The target is a DUF2116 family Zn-ribbon domain-containing protein from a Rikenellaceae bacterium, possibly a single domain of it: MRTKKQTKCYCLECGTELTGRKGKKFCNTDCKNKYNNRKNQTIRRYKEETINRLSRNYEILESLLMEKLPNMGLKELNSLGFDDNCFTIRTKENHGHDTRCCFDISYDITSNKIFNIKRKSLTKD

The starting binder is a nanobody, numbered sequentially along its chain: QVQLVESGGGLVQPGRSLRLSCAASGYIFRILIMAWYRQAPGKQRELVASITSNGITNYADSVKGRFTISRDNGKNTVYLQMNSLKPEDTAVYYCNVGILKYWGQGTQVTVSS

Folding the sequences together gives this model.
Amino acid sequence: MRTKKQTKCYCLECGTELTGRKGKKFCNTDCKNKYNNRKNQTIRRYKEETINRLSRNYEILESLLMEKLPNMGLKELNSLGFDDNCFTIRTKENHGHDTRCCFDISYDITSNKIFNIKRKSLTKD
Amino acid sequence: QVQLVESGGGLVQPGRSLRLSCAASGYIFRILIMAWYRQAPGKQRELVASITSNGITNYADSVKGRFTISRDNGKNTVYLQMNSLKPEDTAVYYCNVGILKYWGQGTQVTVSS
């Protein structure tokens, strides 16, 4: 005679105590669907926030190019909303600093400034 | 040469609203980033809000939910709607374009009972 394995789990959506097999996560399909829909909405919001951060960085970098500013202190850029953790490509590390891209604009960055800001050619090798 | 004219400051009671505006003039074809900064007596100038040409905003934590930045690209004008004003919002407010390059003269906002 085998003893029943008791499982103390709670529905991830409604919080109701679950009974049954180990690993059960939802009391019914409705709760499963609600949970997954909320999770997917959260993921979509995160992606949109990242795209907005990239877009803001891009227009800041474009402004530096338009105003012909060869470098700028990172503190000043951060005050305008530049997010130095947000870029599309890290292309190389030279001389103790990073080279990064935000789409077609490249720049070099240290702990306290960015410099060497330029637009990459999209039509050449 | 870019010239900036701020308006809309004044003395108001706590909890009231003000709307600041800043018009950019001169030789301007495209302004990508417009921003509002403020400086209270004895303090450093700090960002209040910024807005990109396509409408992406950034706010200081102290004003989120109360202030709204907007812009009219056809008029090269940026606005700051300031709701639920607090005494801590008292400062000279400055318009900025050209990545900290061009500044307005400032408009005083005073919030006191």

Every structure and effect described here comes from a computed model of the interface, not from measurement.

What does L32K+I33V+L100S do to the starting binder, our first parent? In CDR1, L32 rests against target E62, S63 and M66, and I33 against E59 and I60; in CDR3, L100 meets target E76 and L80.

The predicted effect is strongly negative. The mutant cannot be placed reliably on the target, so there are no new contacts to read and no single swap to blame.

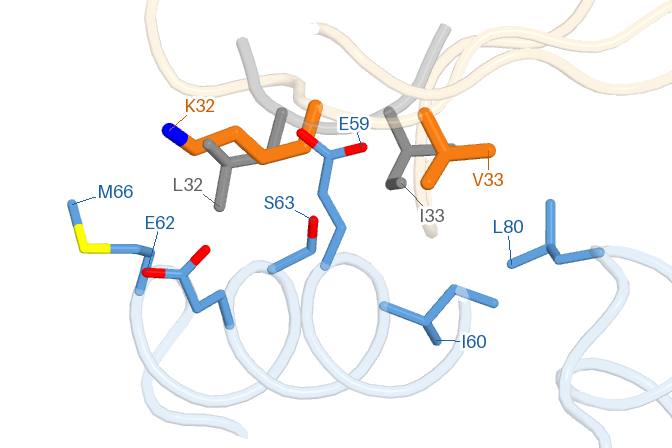
L32K and I33V, with old side chains in gray, new ones in orange, and target residues including E59, E62 and M66 in blue. The close-ups each come from a single predicted structure, whose polar contacts are dashed; the description keeps to bonds found in a majority of the models.

How does L32N+N54D+N58A fare? Besides L32, it alters two CDR2 residues: N54, which grazes target E59, and N58, which leans on target R56.

The predicted effect is negative, and the binding position is again uncertain. An aspartate near target E59 could be repelled, but three swaps together leave that a guess.

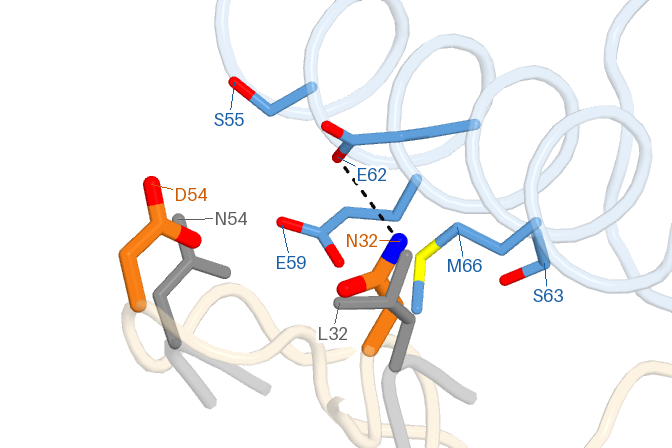
L32N and N54D near target S55, E59, E62, S63 and M66.

What happens with I99A alone? This CDR3 isoleucine sits among target I60, S63, L64 and L80.

Here the predicted effect is large and negative, with no dependable docking. Alanine is probably too small to fill this mostly hydrophobic patch, which suggests that I99 anchors the binder.

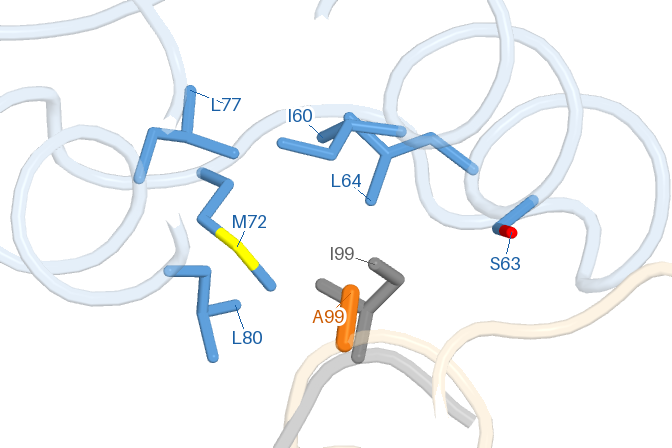
I99A among target I60, S63, L64 and L80.

What about L32N+S50Q+N54Y+I99Y? It revisits L32, N54 and I99, and adds CDR2's S50, which hydrogen-bonds to the backbone of target L80.

The mutant has a strongly negative predicted effect and no well-defined pose. Glutamine and tyrosine may crowd the space around target L80, though their shares cannot be separated.

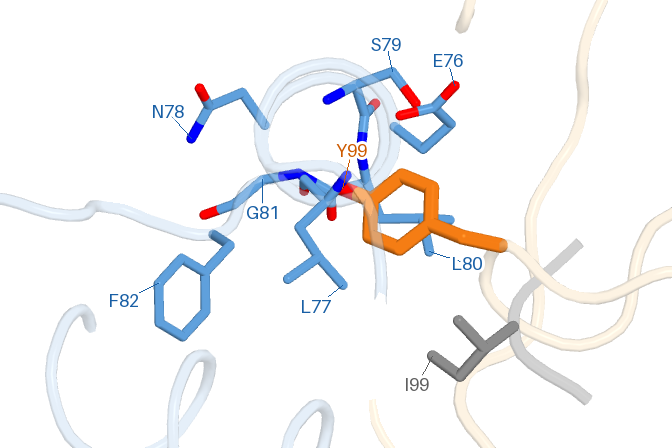
I99Y near target S79, L80 and G81, with the mutant laid onto the parent's pose.

Next, what does I33K+N54M+N58D do? The parent's I33 lies on target E59 and I60, N54 brushes E59, and N58 touches R56.

The predicted effect is sharply negative, and the model settles on no clear arrangement. The new charges might seem to complement target E59 and R56, but a lysine against target I60 could be costly to bury.

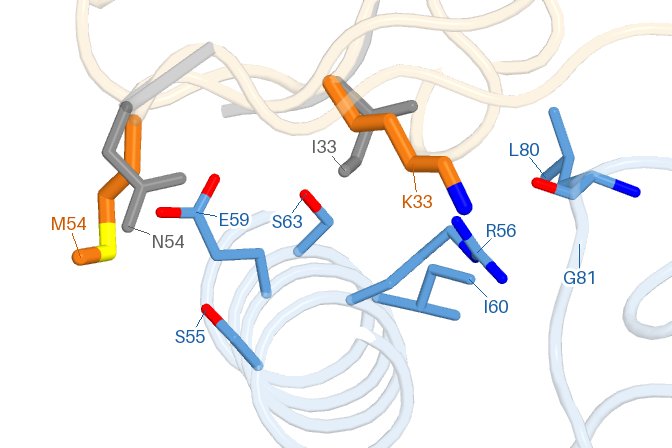
I33K and N54M near target R56, E59 and I60, with the mutant laid onto the parent's pose.

How does F29G+L32K+I33V compare with the parent? F29, in CDR1, makes no lasting target contact, while L32 and I33 cover the target helix between E59 and M66.

The predicted effect is positive, and this mutant becomes the parent. K32 forms a salt bridge with target E62 and lies against E59 and M66, V33 keeps the isoleucine's partners, and G29 just reaches target M66. Binder Y27 also gains a hydrogen bond to target E67. The same swaps at 32 and 33 lost when paired with L100S, so context matters; glycine may let CDR1 settle differently.

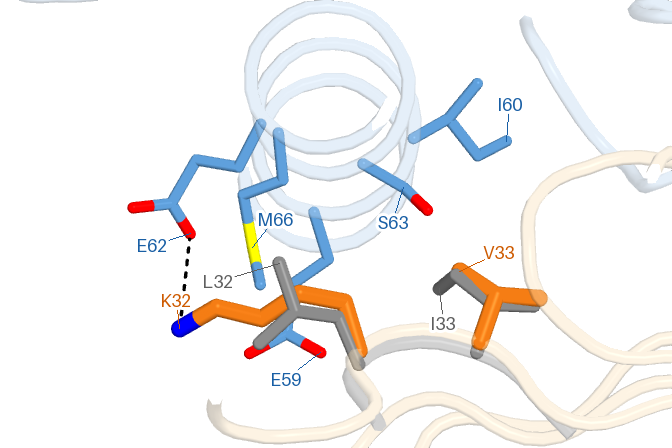
L32K and I33V against target E59, I60, E62, S63 and M66.

What follows from I28V+S53M+N58S? CDR1's I28 skims target M66, and CDR2's S53 hydrogen-bonds to target E59 through both backbone and side chain. In this parent, N58 bonds to the backbone of target S79 and rests on L80 and G81.

A large negative effect is predicted. V28 has no stable contact, M53 keeps only the backbone bond, and S58 trades the asparagine's partners for target R56. The lost hydrogen bonds are a plausible cause, despite new ones from binder Y37 and T52.

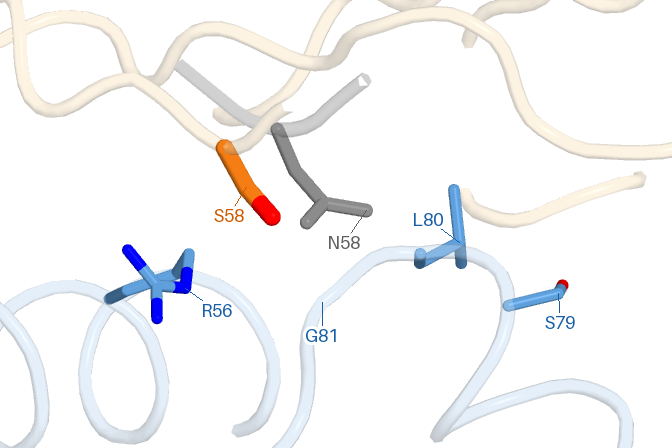
N58S with target R56, S79, L80 and G81.

What is the effect of K32Y+N54R+I56L+G98D? K32 pairs with target E62, and N54 lightly touches target S55 and E59. CDR2's I56 lies along target N52, S55 and R56, while CDR3's G98 grazes target S63, E67 and L69.

On balance, the predicted effect is negative. Y32 rests on target E62, S63 and M66 without a salt bridge, R54 gains a backbone hydrogen bond to E59, and L56 keeps the same neighbors. D98 puts a negative charge beside target E67, making repulsion a likely contributor.

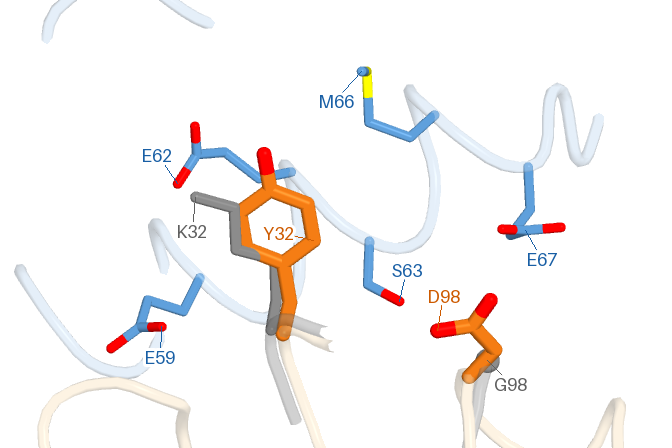
K32Y and G98D near target E59, E62, S63, M66 and E67.

Now take R30A+S50L+I56T+T57N: which way does it go? CDR1's R30 only brushes target M66. In CDR2, S50 bonds to the backbone of target L80, I56 covers target N52, S55 and R56, and T57 bonds to R56 through its own backbone.

The predicted effect is heavily negative, and no trustworthy pose emerges. Leucine cannot replace the serine's hydroxyl and threonine offers less nonpolar surface than isoleucine, so either may contribute.

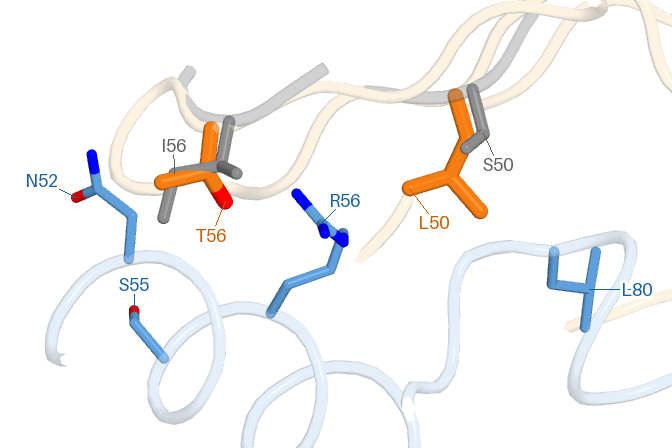
I56T and S50L near target N52, S55, R56 and L80.

How does the binder respond to Y27Q+N54F+N58F+I99L? CDR1's Y27 hydrogen-bonds to target E67, N54 skims target S55 and E59, N58 bonds to the backbone of target S79, and I99 contacts target S63, L64 and L80.

This combination is predicted to have a large negative effect. Q27 loses hold of the target, F54 meets target E59, F58 meets R56 and G81, and L99 keeps the isoleucine's partners. Losing the hydrogen bonds at binder positions 27 and 58 probably outweighs the new aromatic contacts.

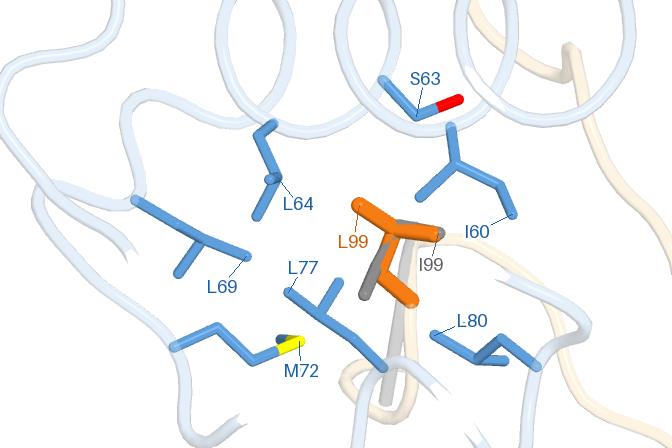
I99L among target residues including S63, L64 and L80.

What does I56L do by itself? The isoleucine lies against target N52, S55 and R56.

Its predicted effect is positive, and the mutant takes over as parent. Leucine touches the same residues, while binder K32 adds a salt bridge to target E59, S50 settles against target L80, and V33 lets go of E59. Moving the side chain's branch point may seat the binder better. The earlier loss that included I56L therefore probably came from its companions.

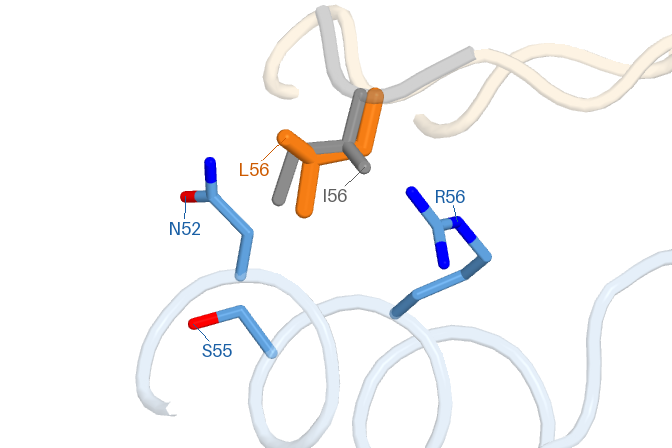
I56L beside target N52, S55 and R56.

What should we expect from Y102E? This CDR3 tyrosine makes only glancing contact with target E67.

The predicted effect is strongly negative. E102 has no persistent contact, binder K32 loses its salt bridge to target E59, and binder Y37 and L100 part from target L80 and E76, respectively. Repulsion from target E67 or a changed CDR3 shape could be responsible; the old contact alone does not explain so large a loss.

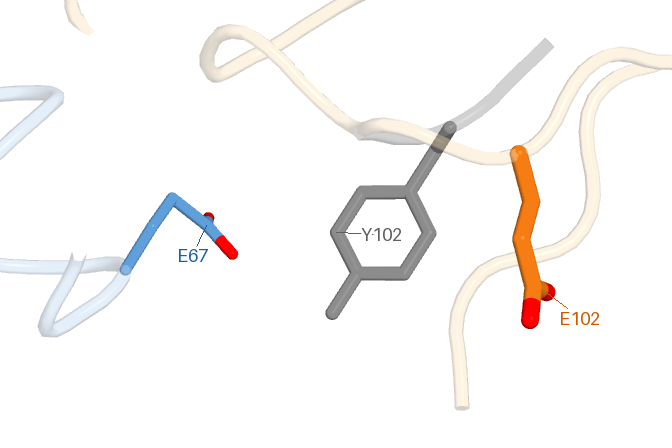
Y102E with target E67.

And S50I? The parent's serine both rests against target L80 and hydrogen-bonds to its backbone.

Its predicted effect is large and negative. Isoleucine still touches target L80 but cannot make the bond, and binder K101 loses its hydrogen bond to the backbone of target E67. This position seems to need a small polar side chain, consistent with the losses that included glutamine or leucine here.

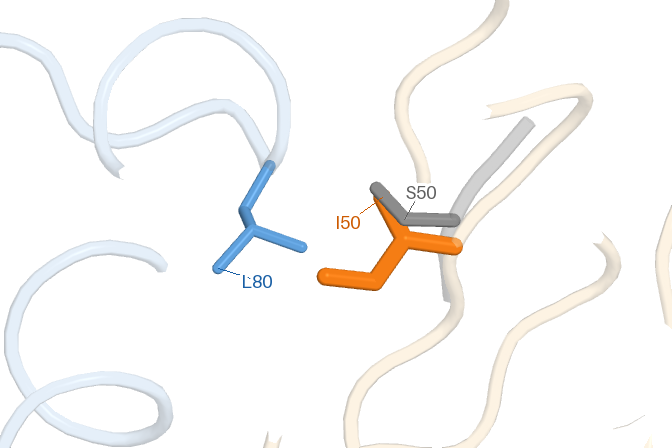
S50I next to target L80.

Where does I28T+K32Y+G98N+L100S lead? I28 grazes target M66, K32 makes salt bridges to target E59 and E62, G98 lightly touches target S63, E67 and L69, and L100 rests on target E76.

A positive effect is predicted, making this the new parent. T28 still grazes target M66, Y32 lies on E59 and E62, and S100 meets E67. N98 hydrogen-bonds to target S63, as does the backbone of binder V33. These bonds may compensate for the salt bridges, and asparagine avoids the charge that aspartate placed near target E67. K32Y and L100S both appeared in losing mutants, however, and no swap here can be credited alone.

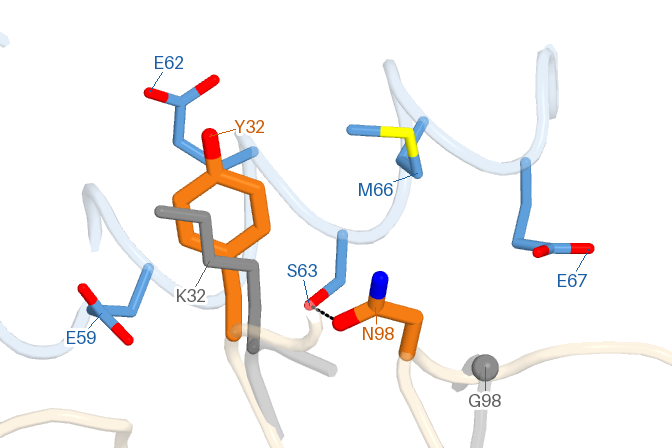
K32Y and G98N against target E59, E62, S63, M66 and E67.

What comes of Y27S+N54A+K101R? Y27 lies on target M66 and E67 and hydrogen-bonds to the latter, N54 now bonds to target S55, and CDR3's K101 brushes target E67.

The predicted effect comes out negative. S27 has no regular contact, A54 only skims target E59, and R101 rests on target L69. That contact probably does not repay the lost ring and hydrogen bonds.

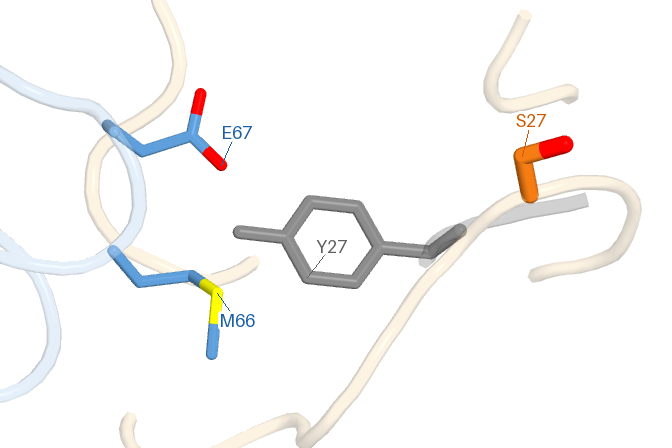
Y27S near target M66 and E67.

What does Y27F change? It removes only the hydroxyl from the tyrosine that covers target M66 and bonds to E67.

The predicted effect is negative, so the parent stays. Phenylalanine keeps no stable contact with the target. The hydroxyl's bond likely holds the ring in place, which also fits the lost contacts with serine and glutamine.

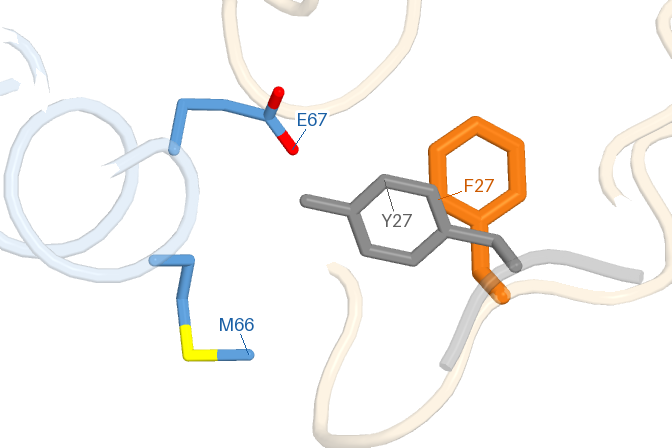
Y27F near target M66 and E67.

The best design overall carries I28T+F29G+L32Y+I33V+I56L+G98N+L100S relative to the start. It is predicted to be far better, with a confidently modelled interface, and its sequence is: QVQLVESGGGLVQPGRSLRLSCAASGYTGRIYVMAWYRQAPGKQRELVASITSNGLTNYADSVKGRFTISRDNGKNTVYLQMNSLKPEDTAVYYCNVNISKYWGQGTQVTVSS

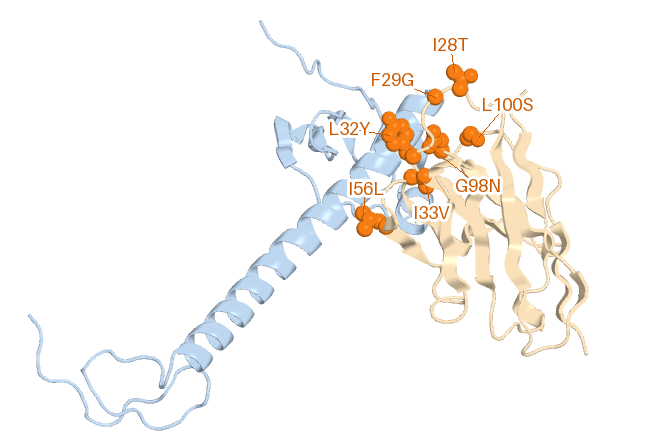
The whole final complex, with the target in pale blue, the binder in pale orange, and side chains that differ from the start as orange spheres.

For this target, the predictions favor a hydrophobic anchor surrounded by well-placed hydrogen bonds. Single swaps give the clearest support to isoleucine at binder position 99, against target L64, M72 and L80; serine at 50, bonding to the backbone of target L80; tyrosine at 27, reaching target E67; and leucine at 56, along target N52, S55 and R56.

With less certainty, since they changed only in groups, the predictions favor binder S53 bonding to target E59, N54 to S55, N58 to the backbone of S79, and N98 to S63. Binder position 32 can carry lysine or tyrosine against target E59 and E62, given suitable neighbors, and a compact nonpolar residue suits position 33 beside target I60.

The predictions argue against shrinking the anchor at 99, putting bulk at 50, removing the hydroxyl at 27, and placing acidic residues near target E67, at binder position 102 and probably at 98.